The target is a DUF3782 domain-containing protein from Methanobrevibacter.

Target sequence: MKSKEEIGEKIELLNDKIAGLRAEEDELTNELKVILAGSELQSIMLTSTLVNSEAQNRDLLEKFEKRAVELNKRYEEASIDGNAELKNQTHAMIWTNDIRLDTIKWVLEEDYEEI

Starting nanobody, numbered sequentially along the chain: QVQLVESGGGLVQPGGSLRLSCAASGSNFKYSTLGWYRQAPGKQRELVAHIMRYGAADYADSVKGRFTISRDNAKNTVYLQMNSLKPEDTAVYYCNERRERFDFDSLRFVVLYDSWGQGTQVTVSS

A model of the two together, with the target as the first chain:
């Protein structure tokens, strides 16, 4: 698991970047708006992991992996039904949940870059 | 390096079925999005189907209800079951493995690899 110092340093970096983007929020490109949303989500997730034990963080990983399976089923059902609105909404939820998963996996050193 | 090997192509009559397989090596298969693309003579390569790392599948409109993509993470293999084949399905079919993650330093999704197989010919003819 990443140290509390490493997690804290990442939180500070993210919060500095979030503050900079928020200062110009009305002028942000769509790409920068996506970066702001992702950065805010990561800062919230890292802050939660910082106060947790390793066992609590592994429970959190399991929770969001189960949610990923559920969201992926909903996406496929919406795609089959031709429900474009629900499909797009569910895709956004998958995007959010995938950022949470990648953040927790970084903290737990459950790196899937084993090439 | 990442290697993808397609199999299962061939000649089939209209209305017939084929199952394509793609075996991957040198990758973290379970974390990747897998896809099947096809290219007919004189046409651009087009997406047929993809399946996300947690199992969400999506299909081109032209194949919905006839084709099914699936993955077997234990075998590092992605499949395309093709039913009710039509002459317009004639093409070279390519397997794709694409891995992305949200990167802490750039604060965006980055592509770790995007790999392609050599293709397998599917011909639907009477």
């Amino acid at each position: 698991m990443k140290s509390k110092e490493e997690i804290g340093e990442k939180i500070e970096l993210l919060n500095d970047k979030i503050a900079g983007l928020r200062a110009e929020e009305d002028e942000l490109t769509n790409e920068l708006k996506v970066i702001l949303a992702g950065s805010e989500l990561q800062s919230i997730m890292l802050t939660s992991t910082l106060v947790n034990s390793e066992a609590q963080n592994r429970d959190l990983l399991e929770k969001f992996e189960k949610r990923a399976v559920e969201l992926n089923k909903r996406y496929e059902e919406a795609s089959i039904d031709g429900n474009a609105e629900l499909k797009n909404q569910t895709h956004a939820m998958i995007w959010t949940n995938d950022i949470r998963l990648d953040t927790i996996k970084w903290v737990l050193e459950e790196d899937y870059e084993e090439i | 390096q990442v290697q993808l090997v397609e199999s299962g192509g061939g000649l089939v009559q209209p209305g017939g079925s084929l199952r394509l397989s793609c075996a991957a090596s040198g990758s973290n298969f379970k974390y990747s999005t897998l896809g099947w693309y096809r290219q007919a003579p004189g046409k651009q390569r087009e997406l047929v189907a993809h399946i996300m790392r947690y199992g969400a599948a999506d299909y081109a409109d032209s194949v919905k209800g006839r084709f099914t993509i699936s993955r077997d993470n234990a075998k590092n293999t992605v499949y395309l079951q093709m039913n009710s084949l039509k002459p317009e399905d004639t093409a070279v079919y390519y397997c794709n493995e694409r891995r992305e993650r949200f990167d802490f330093d750039s604060l965006r999704f980055v592509v770790l690899y995007d790999s392609w197989g050599q293709g397998t010919q599917v011909t639907v003819s009477s």

All structures and outcomes here are computed rather than measured, so every statement about binding is a prediction.

What does Ala56→Gly do in the binder's CDR2, where alanine lies against target Asn72 and Tyr75 and makes a backbone hydrogen bond to Asn72?

Result: The swap is strongly favored by the calculation, and this candidate becomes the template. The backbone bond survives, while binder Met52, Ala57 and Asp58 gain packing against target Ile94, Glu76 and Lys87, respectively. Removing the methyl group probably lets the loop settle closer.

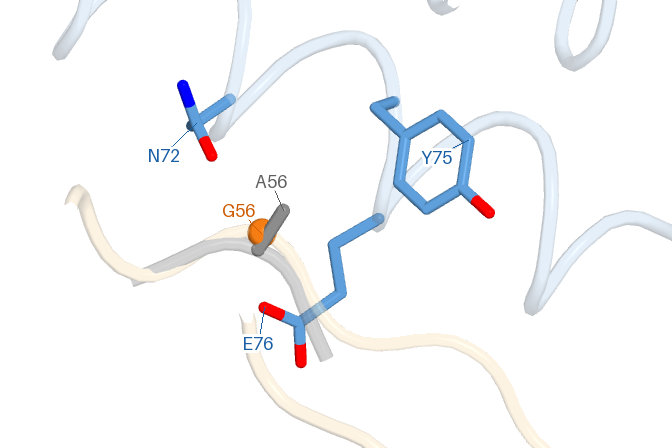
Ala56→Gly beside Asn72, Tyr75 and Glu76, with the old side chain gray, the new one orange and target residues blue. Only one of the repeated predictions is pictured each time, with dashes for its possible hydrogen bonds; a bond that most other predictions lack is treated as absent in the text.

Binder Tyr54 hydrogen-bonds to target Glu65 and Lys105 and rests against Glu65, Ala68, Asn72 and Leu101. How does Tyr54→Asn fare?

Result: Predicted affinity is much lower. Asparagine retains only the packing on Ala68 and Asn72, and seems too short to span the site.

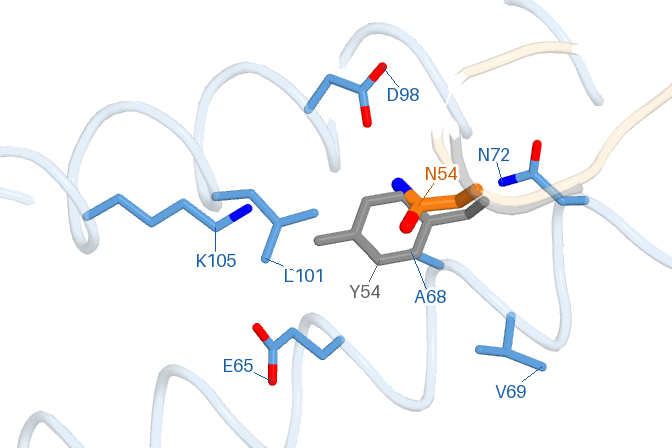
Tyr54→Asn with target Glu65, Ala68, Asn72, Leu101 and Lys105.

What follows from combining Leu34→Met, Gly56→Ala and Arg98→Gln? Of these binder residues, only Gly56 has a steady target contact, its backbone bond to Asn72.

Result: The candidate is strongly disfavored by the calculation. Met34 and Gln98 make no lasting contact. Ala56 meets target Asn72 and Tyr75 again, and the packing its neighbors had gained disappears. Given the first candidate, alanine is the likely cause, though the other swaps may contribute.

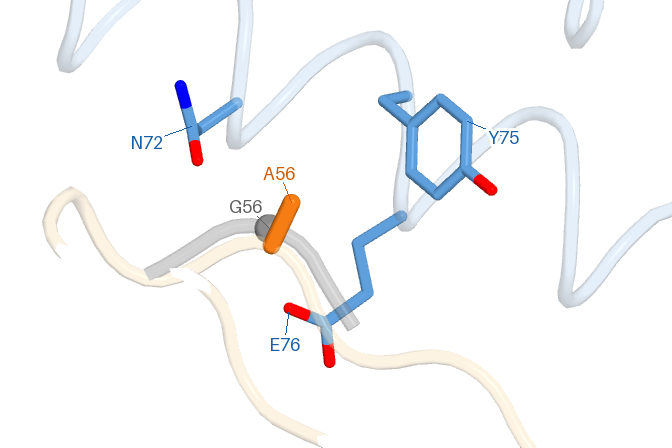
Gly56→Ala near target Asn72, Tyr75 and Glu76.

How does Tyr54→Trp compare, replacing the binder ring that reaches target Glu65, Leu101 and Lys105?

Result: This candidate is far less likely to bind, by the model, which finds no reliable placement for it. Tryptophan may be too bulky here, but there are no dependable contacts to confirm that.

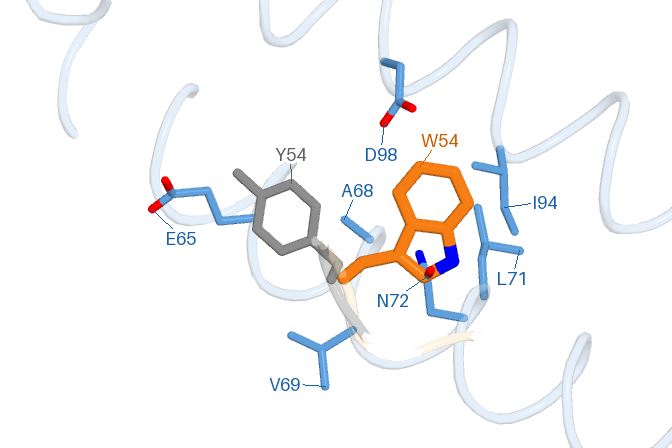
Tyr54→Trp overlaid on the template's pose, near target Glu65, Ala68, Asn72 and Ile94.

The template's Gly56 holds target Asn72 through its backbone. What happens with Gly56→His?

Result: The swap is predicted to destabilize the complex greatly. Histidine leans on target Tyr75, but the bond to Asn72 is gone and the binder shifts. Binder Met52 leaves target Tyr75 and Ile94, and Tyr54 leaves Ala68, suggesting that the ring displaces the loop.

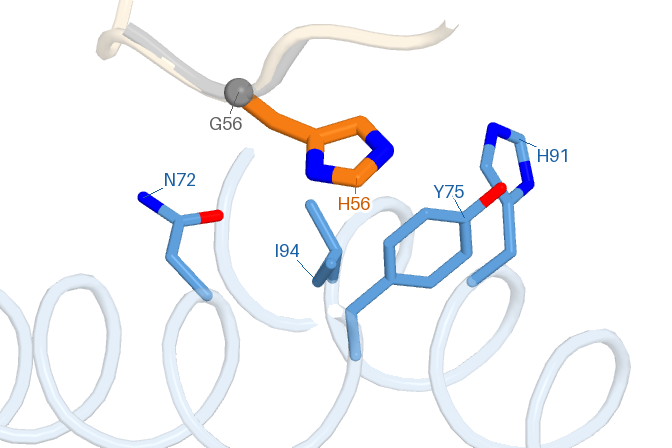
Gly56→His near target Asn72, Tyr75, His91 and Ile94, with the old binder laid onto the new pose.

Binder Ala57 touches target Glu76, while in CDR3, Leu107 touches Leu14 and Lys17, and Phe109 touches Trp95 and Ile99. What do Ala57→Ile, Leu107→Phe and Phe109→Tyr do together?

Result: They are predicted to be very damaging. Ile57 loses Glu76, and Phe107 only grazes target Val34. Tyr109 keeps Ile99 and hydrogen-bonds to target Asp102 but gives up Trp95, and binder Arg53 loses its salt bridge to target Asp98. New polar bonds apparently fail to repay the losses, though no single swap can be blamed.

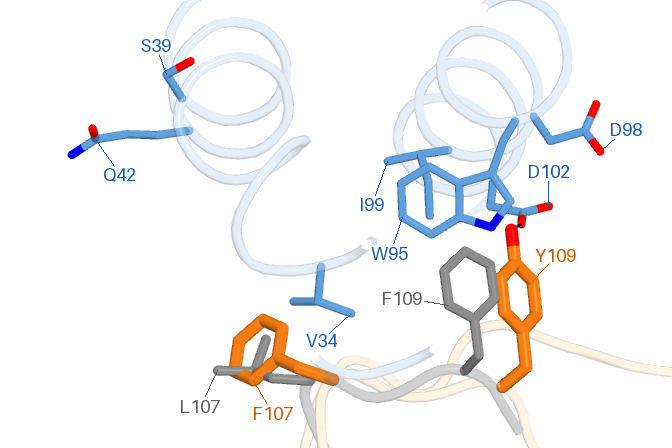
Leu107→Phe and Phe109→Tyr with target Val34, Trp95, Ile99 and Asp102.

What about Gly56→Leu, an aliphatic side chain where the binder backbone bonds to target Asn72?

Result: Predicted affinity falls sharply, and the model cannot place the binder with confidence. Alanine, histidine and leucine all trail glycine, which suggests there is little room for a side chain.

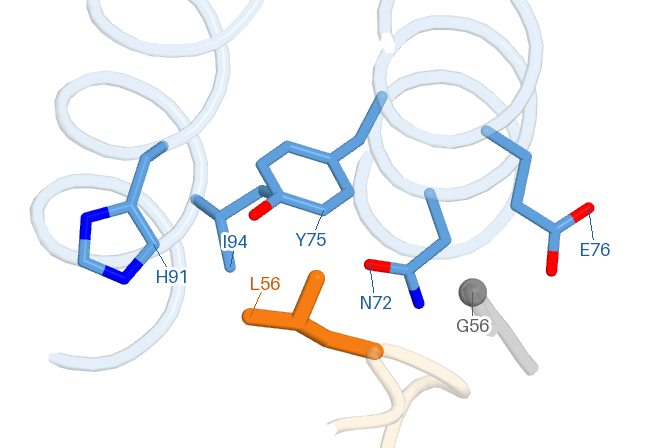
Gly56→Leu among target Asn72, Tyr75, Glu76, His91 and Ile94.

Binder Asp58 hydrogen-bonds to target Tyr75 and Ser79 and forms a salt bridge with Lys87. Binder Asn28 only brushes target Glu113, as Tyr59 does Glu76 and Ser79. How do Asn28→Pro, Asp58→Tyr and Tyr59→Leu fare?

Result: The calculation disfavors them heavily. Pro28 rests on Glu113, but Tyr58 just skims Tyr75 and Leu59 has no steady partner. Losing the aspartate's polar network is a plausible cause, although it is not tested alone.

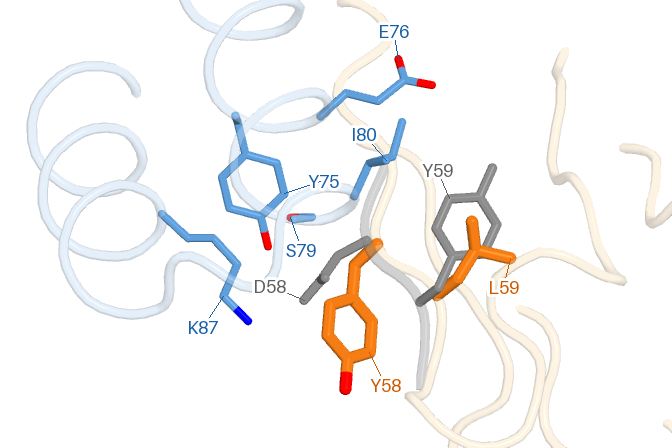
Asp58→Tyr and Tyr59→Leu beside target Tyr75, Glu76, Ser79 and Lys87.

What is the effect of Arg101→Ser in CDR3, where arginine makes only glancing contact with target Asp102 and Glu113?

Result: The swap is predicted to be tolerated, with no real change, and the template stays. Serine hydrogen-bonds to target Tyr112. The arginine's charge seems to add little in this template.

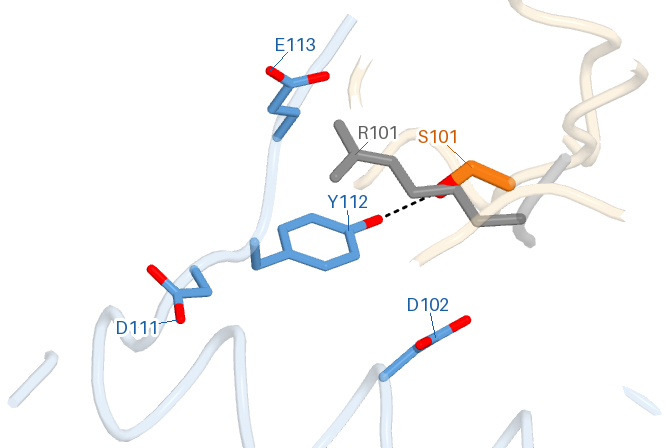
Arg101→Ser near target Asp102, Asp111, Tyr112 and Glu113.

Binder Ala57 sits against target Glu76, Phe102 against Gly38, Ser39 and Gln42, and Phe104 against Lys10, Gln42 and Trp106. What comes of Ala57→Arg, Phe102→Glu and Phe104→Asn?

Result: The candidate is much less likely to bind, by the model. Arg57 forms a salt bridge with Glu76, but the binder shifts, and Glu102 and Asn104 abandon the phenylalanines' sites. Polar groups probably cannot replace that hydrophobic packing, though the swaps are not separated.

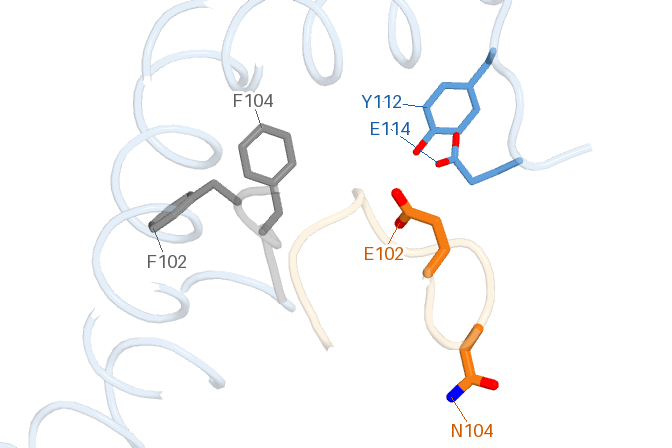
Phe102→Glu and Phe104→Asn with target Tyr112 and Glu114, the old binder laid onto the new pose.

How do Asn28→Tyr, Tyr54→His and Gly55→Lys perform? Binder Asn28 is at the fringe of target Glu113, Gly55 grazes Asn72 and Glu76, and Tyr54 bonds to Glu65 and Lys105.

Result: Predicted affinity is lower. Tyr28 settles against Glu113, and Lys55 stays peripheral. His54 packs against target Ala68, Asn72 and Leu101 but lacks tyrosine's hydrogen bonds. Its shorter reach may matter, though the other swaps cloud the comparison.

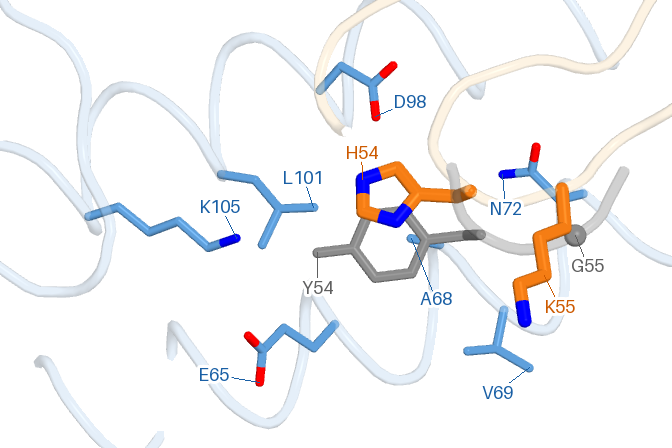
Tyr54→His and Gly55→Lys with target Glu65, Ala68, Asn72, Leu101 and Lys105.

Binder Leu107 lies against target Leu14 and Lys17. What does Leu107→Gly do?

Result: It is predicted to stabilize the complex, and the candidate becomes the template. Glycine hardly reaches target Lys17 and Ile35, but binder Phe102 regains packing on target Ile99 and a backbone bond to Asp102. A more flexible CDR3 may seat its other residues better.

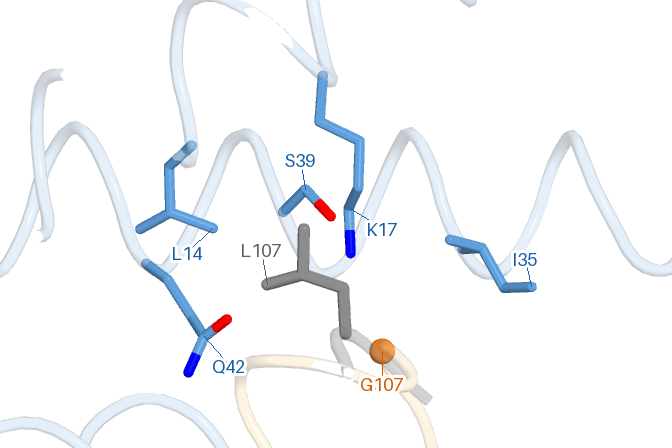
Leu107→Gly near target Leu14, Lys17 and Ile35.

Binder Tyr31, in CDR1, now touches target Asp111. Phe102 contacts target Gly38, Gln42, Ile99 and Asp102, and Phe104 contacts Lys10, Lys17, Gln42, Thr103 and Trp106. What happens with Tyr31→Lys, Phe102→Trp and Phe104→Ile?

Result: The combination is predicted to be advantageous and is carried forward as the template. Lys31 hydrogen-bonds to the backbone of Asp111. Trp102 and Ile104 preserve the packing, and each adds hydrogen bonds to target Gln42 and Tyr112, isoleucine through its backbone. Binder Arg99 engages target Glu114 and Ile115, while Tyr54 loses Glu65. Added bonds around retained hydrophobic packing may explain the gain, which belongs to the swaps jointly.

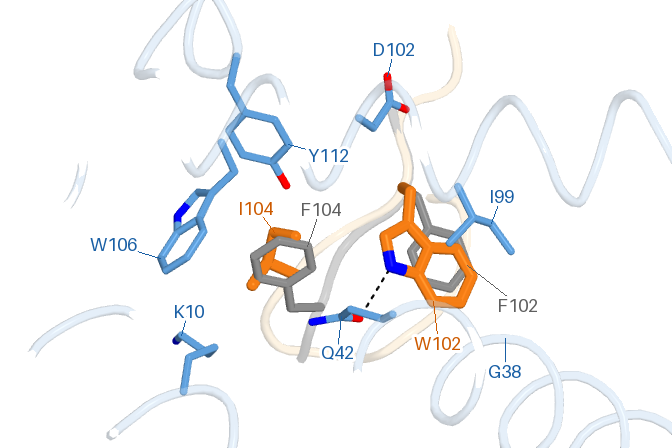
Phe102→Trp and Phe104→Ile among target Lys10, Gln42, Ile99, Asp102, Trp106 and Tyr112.

Binder His50 skims target Tyr75, Arg101 bonds to the backbone of Tyr112, and Trp102 fills the space by Gly38, Gln42, Ile99 and Asp102. How do His50→Ile, Arg101→Leu and Trp102→Thr fare?

Result: They are predicted to destabilize the complex severely. Ile50 has no steady contact, Leu101 lies on target Tyr112 and Glu113 without the bond, and Thr102 scarcely reaches its neighbors. The missing ring is the likeliest explanation, though not an isolated one.

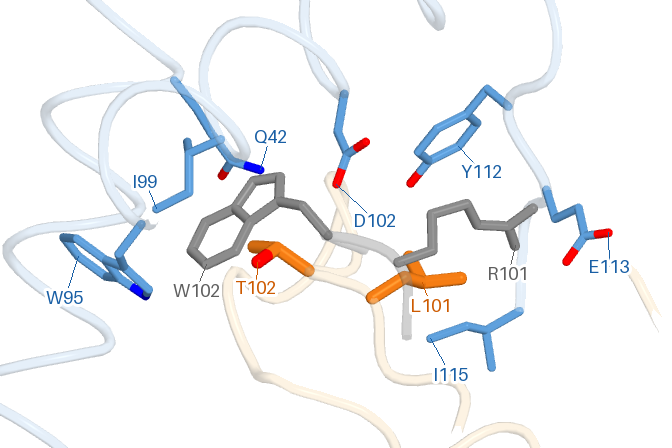
Trp102→Thr and Arg101→Leu with target Gln42, Ile99, Asp102, Tyr112 and Glu113.

What does Trp102→Lys do alone, replacing the binder residue that packs by target Gly38 and Ile99 and bonds to Gln42, Asp102 and Tyr112?

Result: The calculation disfavors it. Lysine still lies along Gly38, Gln42 and Ile99 and bonds to target Ser39, but tryptophan's hydrogen bonds vanish, as does binder Arg99's hold on target Glu114 and Ile115. A flexible chain seems only a partial substitute for a broad ring.

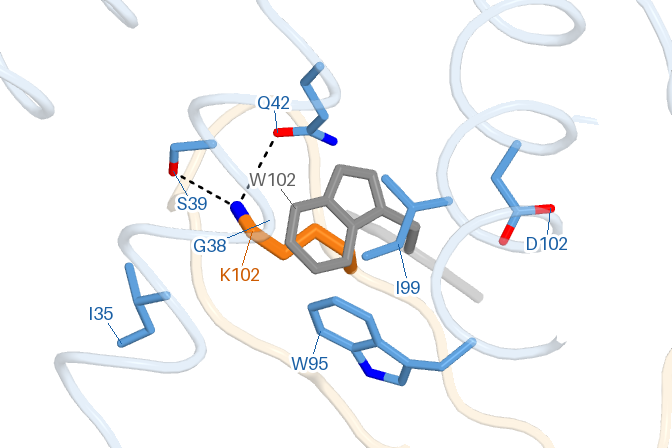
Trp102→Lys among target Gly38, Ser39, Gln42, Ile99 and Asp102.

Binder Tyr113, in CDR3, rests on target Ile115. What is the effect of Tyr113→Arg?

Result: Predicted affinity is essentially unchanged, and the template stays. Arginine only brushes target Glu113. Binder Arg99 trades its bonds to the backbone of Glu114 and Ile115 for a salt bridge with Glu113, so gains and losses may cancel.

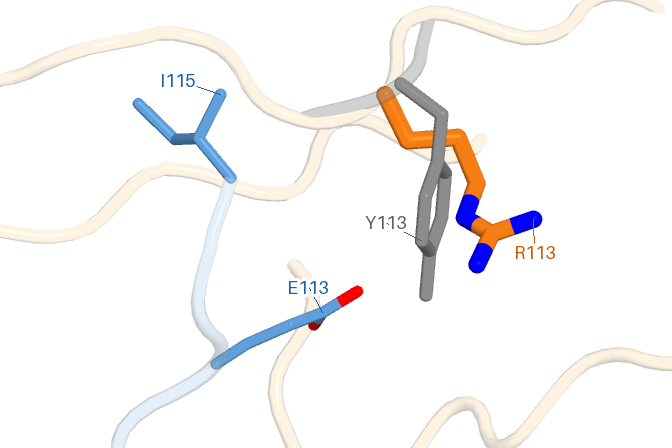
Tyr113→Arg beside target Glu113 and Ile115.

The best design carries Tyr31→Lys, Ala56→Gly, Phe102→Trp, Phe104→Ile and Leu107→Gly. The calculation favors it strongly over the start and models its interface with confidence.

Final sequence: QVQLVESGGGLVQPGGSLRLSCAASGSNFKKSTLGWYRQAPGKQRELVAHIMRYGGADYADSVKGRFTISRDNAKNTVYLQMNSLKPEDTAVYYCNERRERWDIDSGRFVVLYDSWGQGTQVTVSS

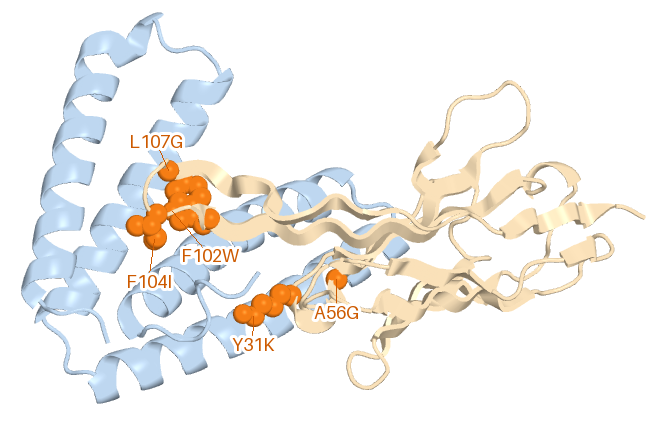
The whole final complex, with the target pale blue, the binder pale orange and side chains that differ from the start as orange spheres.

The predictions favor a binder that grips this target's helices with both CDR2 and CDR3. In CDR2, they favor tyrosine at 54 against target Ala68, Asn72 and Leu101, and glycine at 56, bonded through its backbone to Asn72. Binder Asp58 pairs with target Ser79 and Lys87, and Arg53 with Asp98 and Asp102, although neither is tested alone.

In CDR3, they favor a large aromatic at 102 by target Gly38, Gln42 and Ile99, a hydrophobic residue at 104 by Lys10 and Trp106, and glycine at 107. Binder Phe109 covers target Trp95 and Ile99. Positions 101 and 113, facing the target's C-terminal tail, each tolerate the single swap tried.

The predictions argue against adding a side chain at 56, replacing Tyr54 with a smaller or bulkier residue, and putting small or charged residues at 102. They also caution against giving up the packing at 102 and 104 for a salt bridge elsewhere.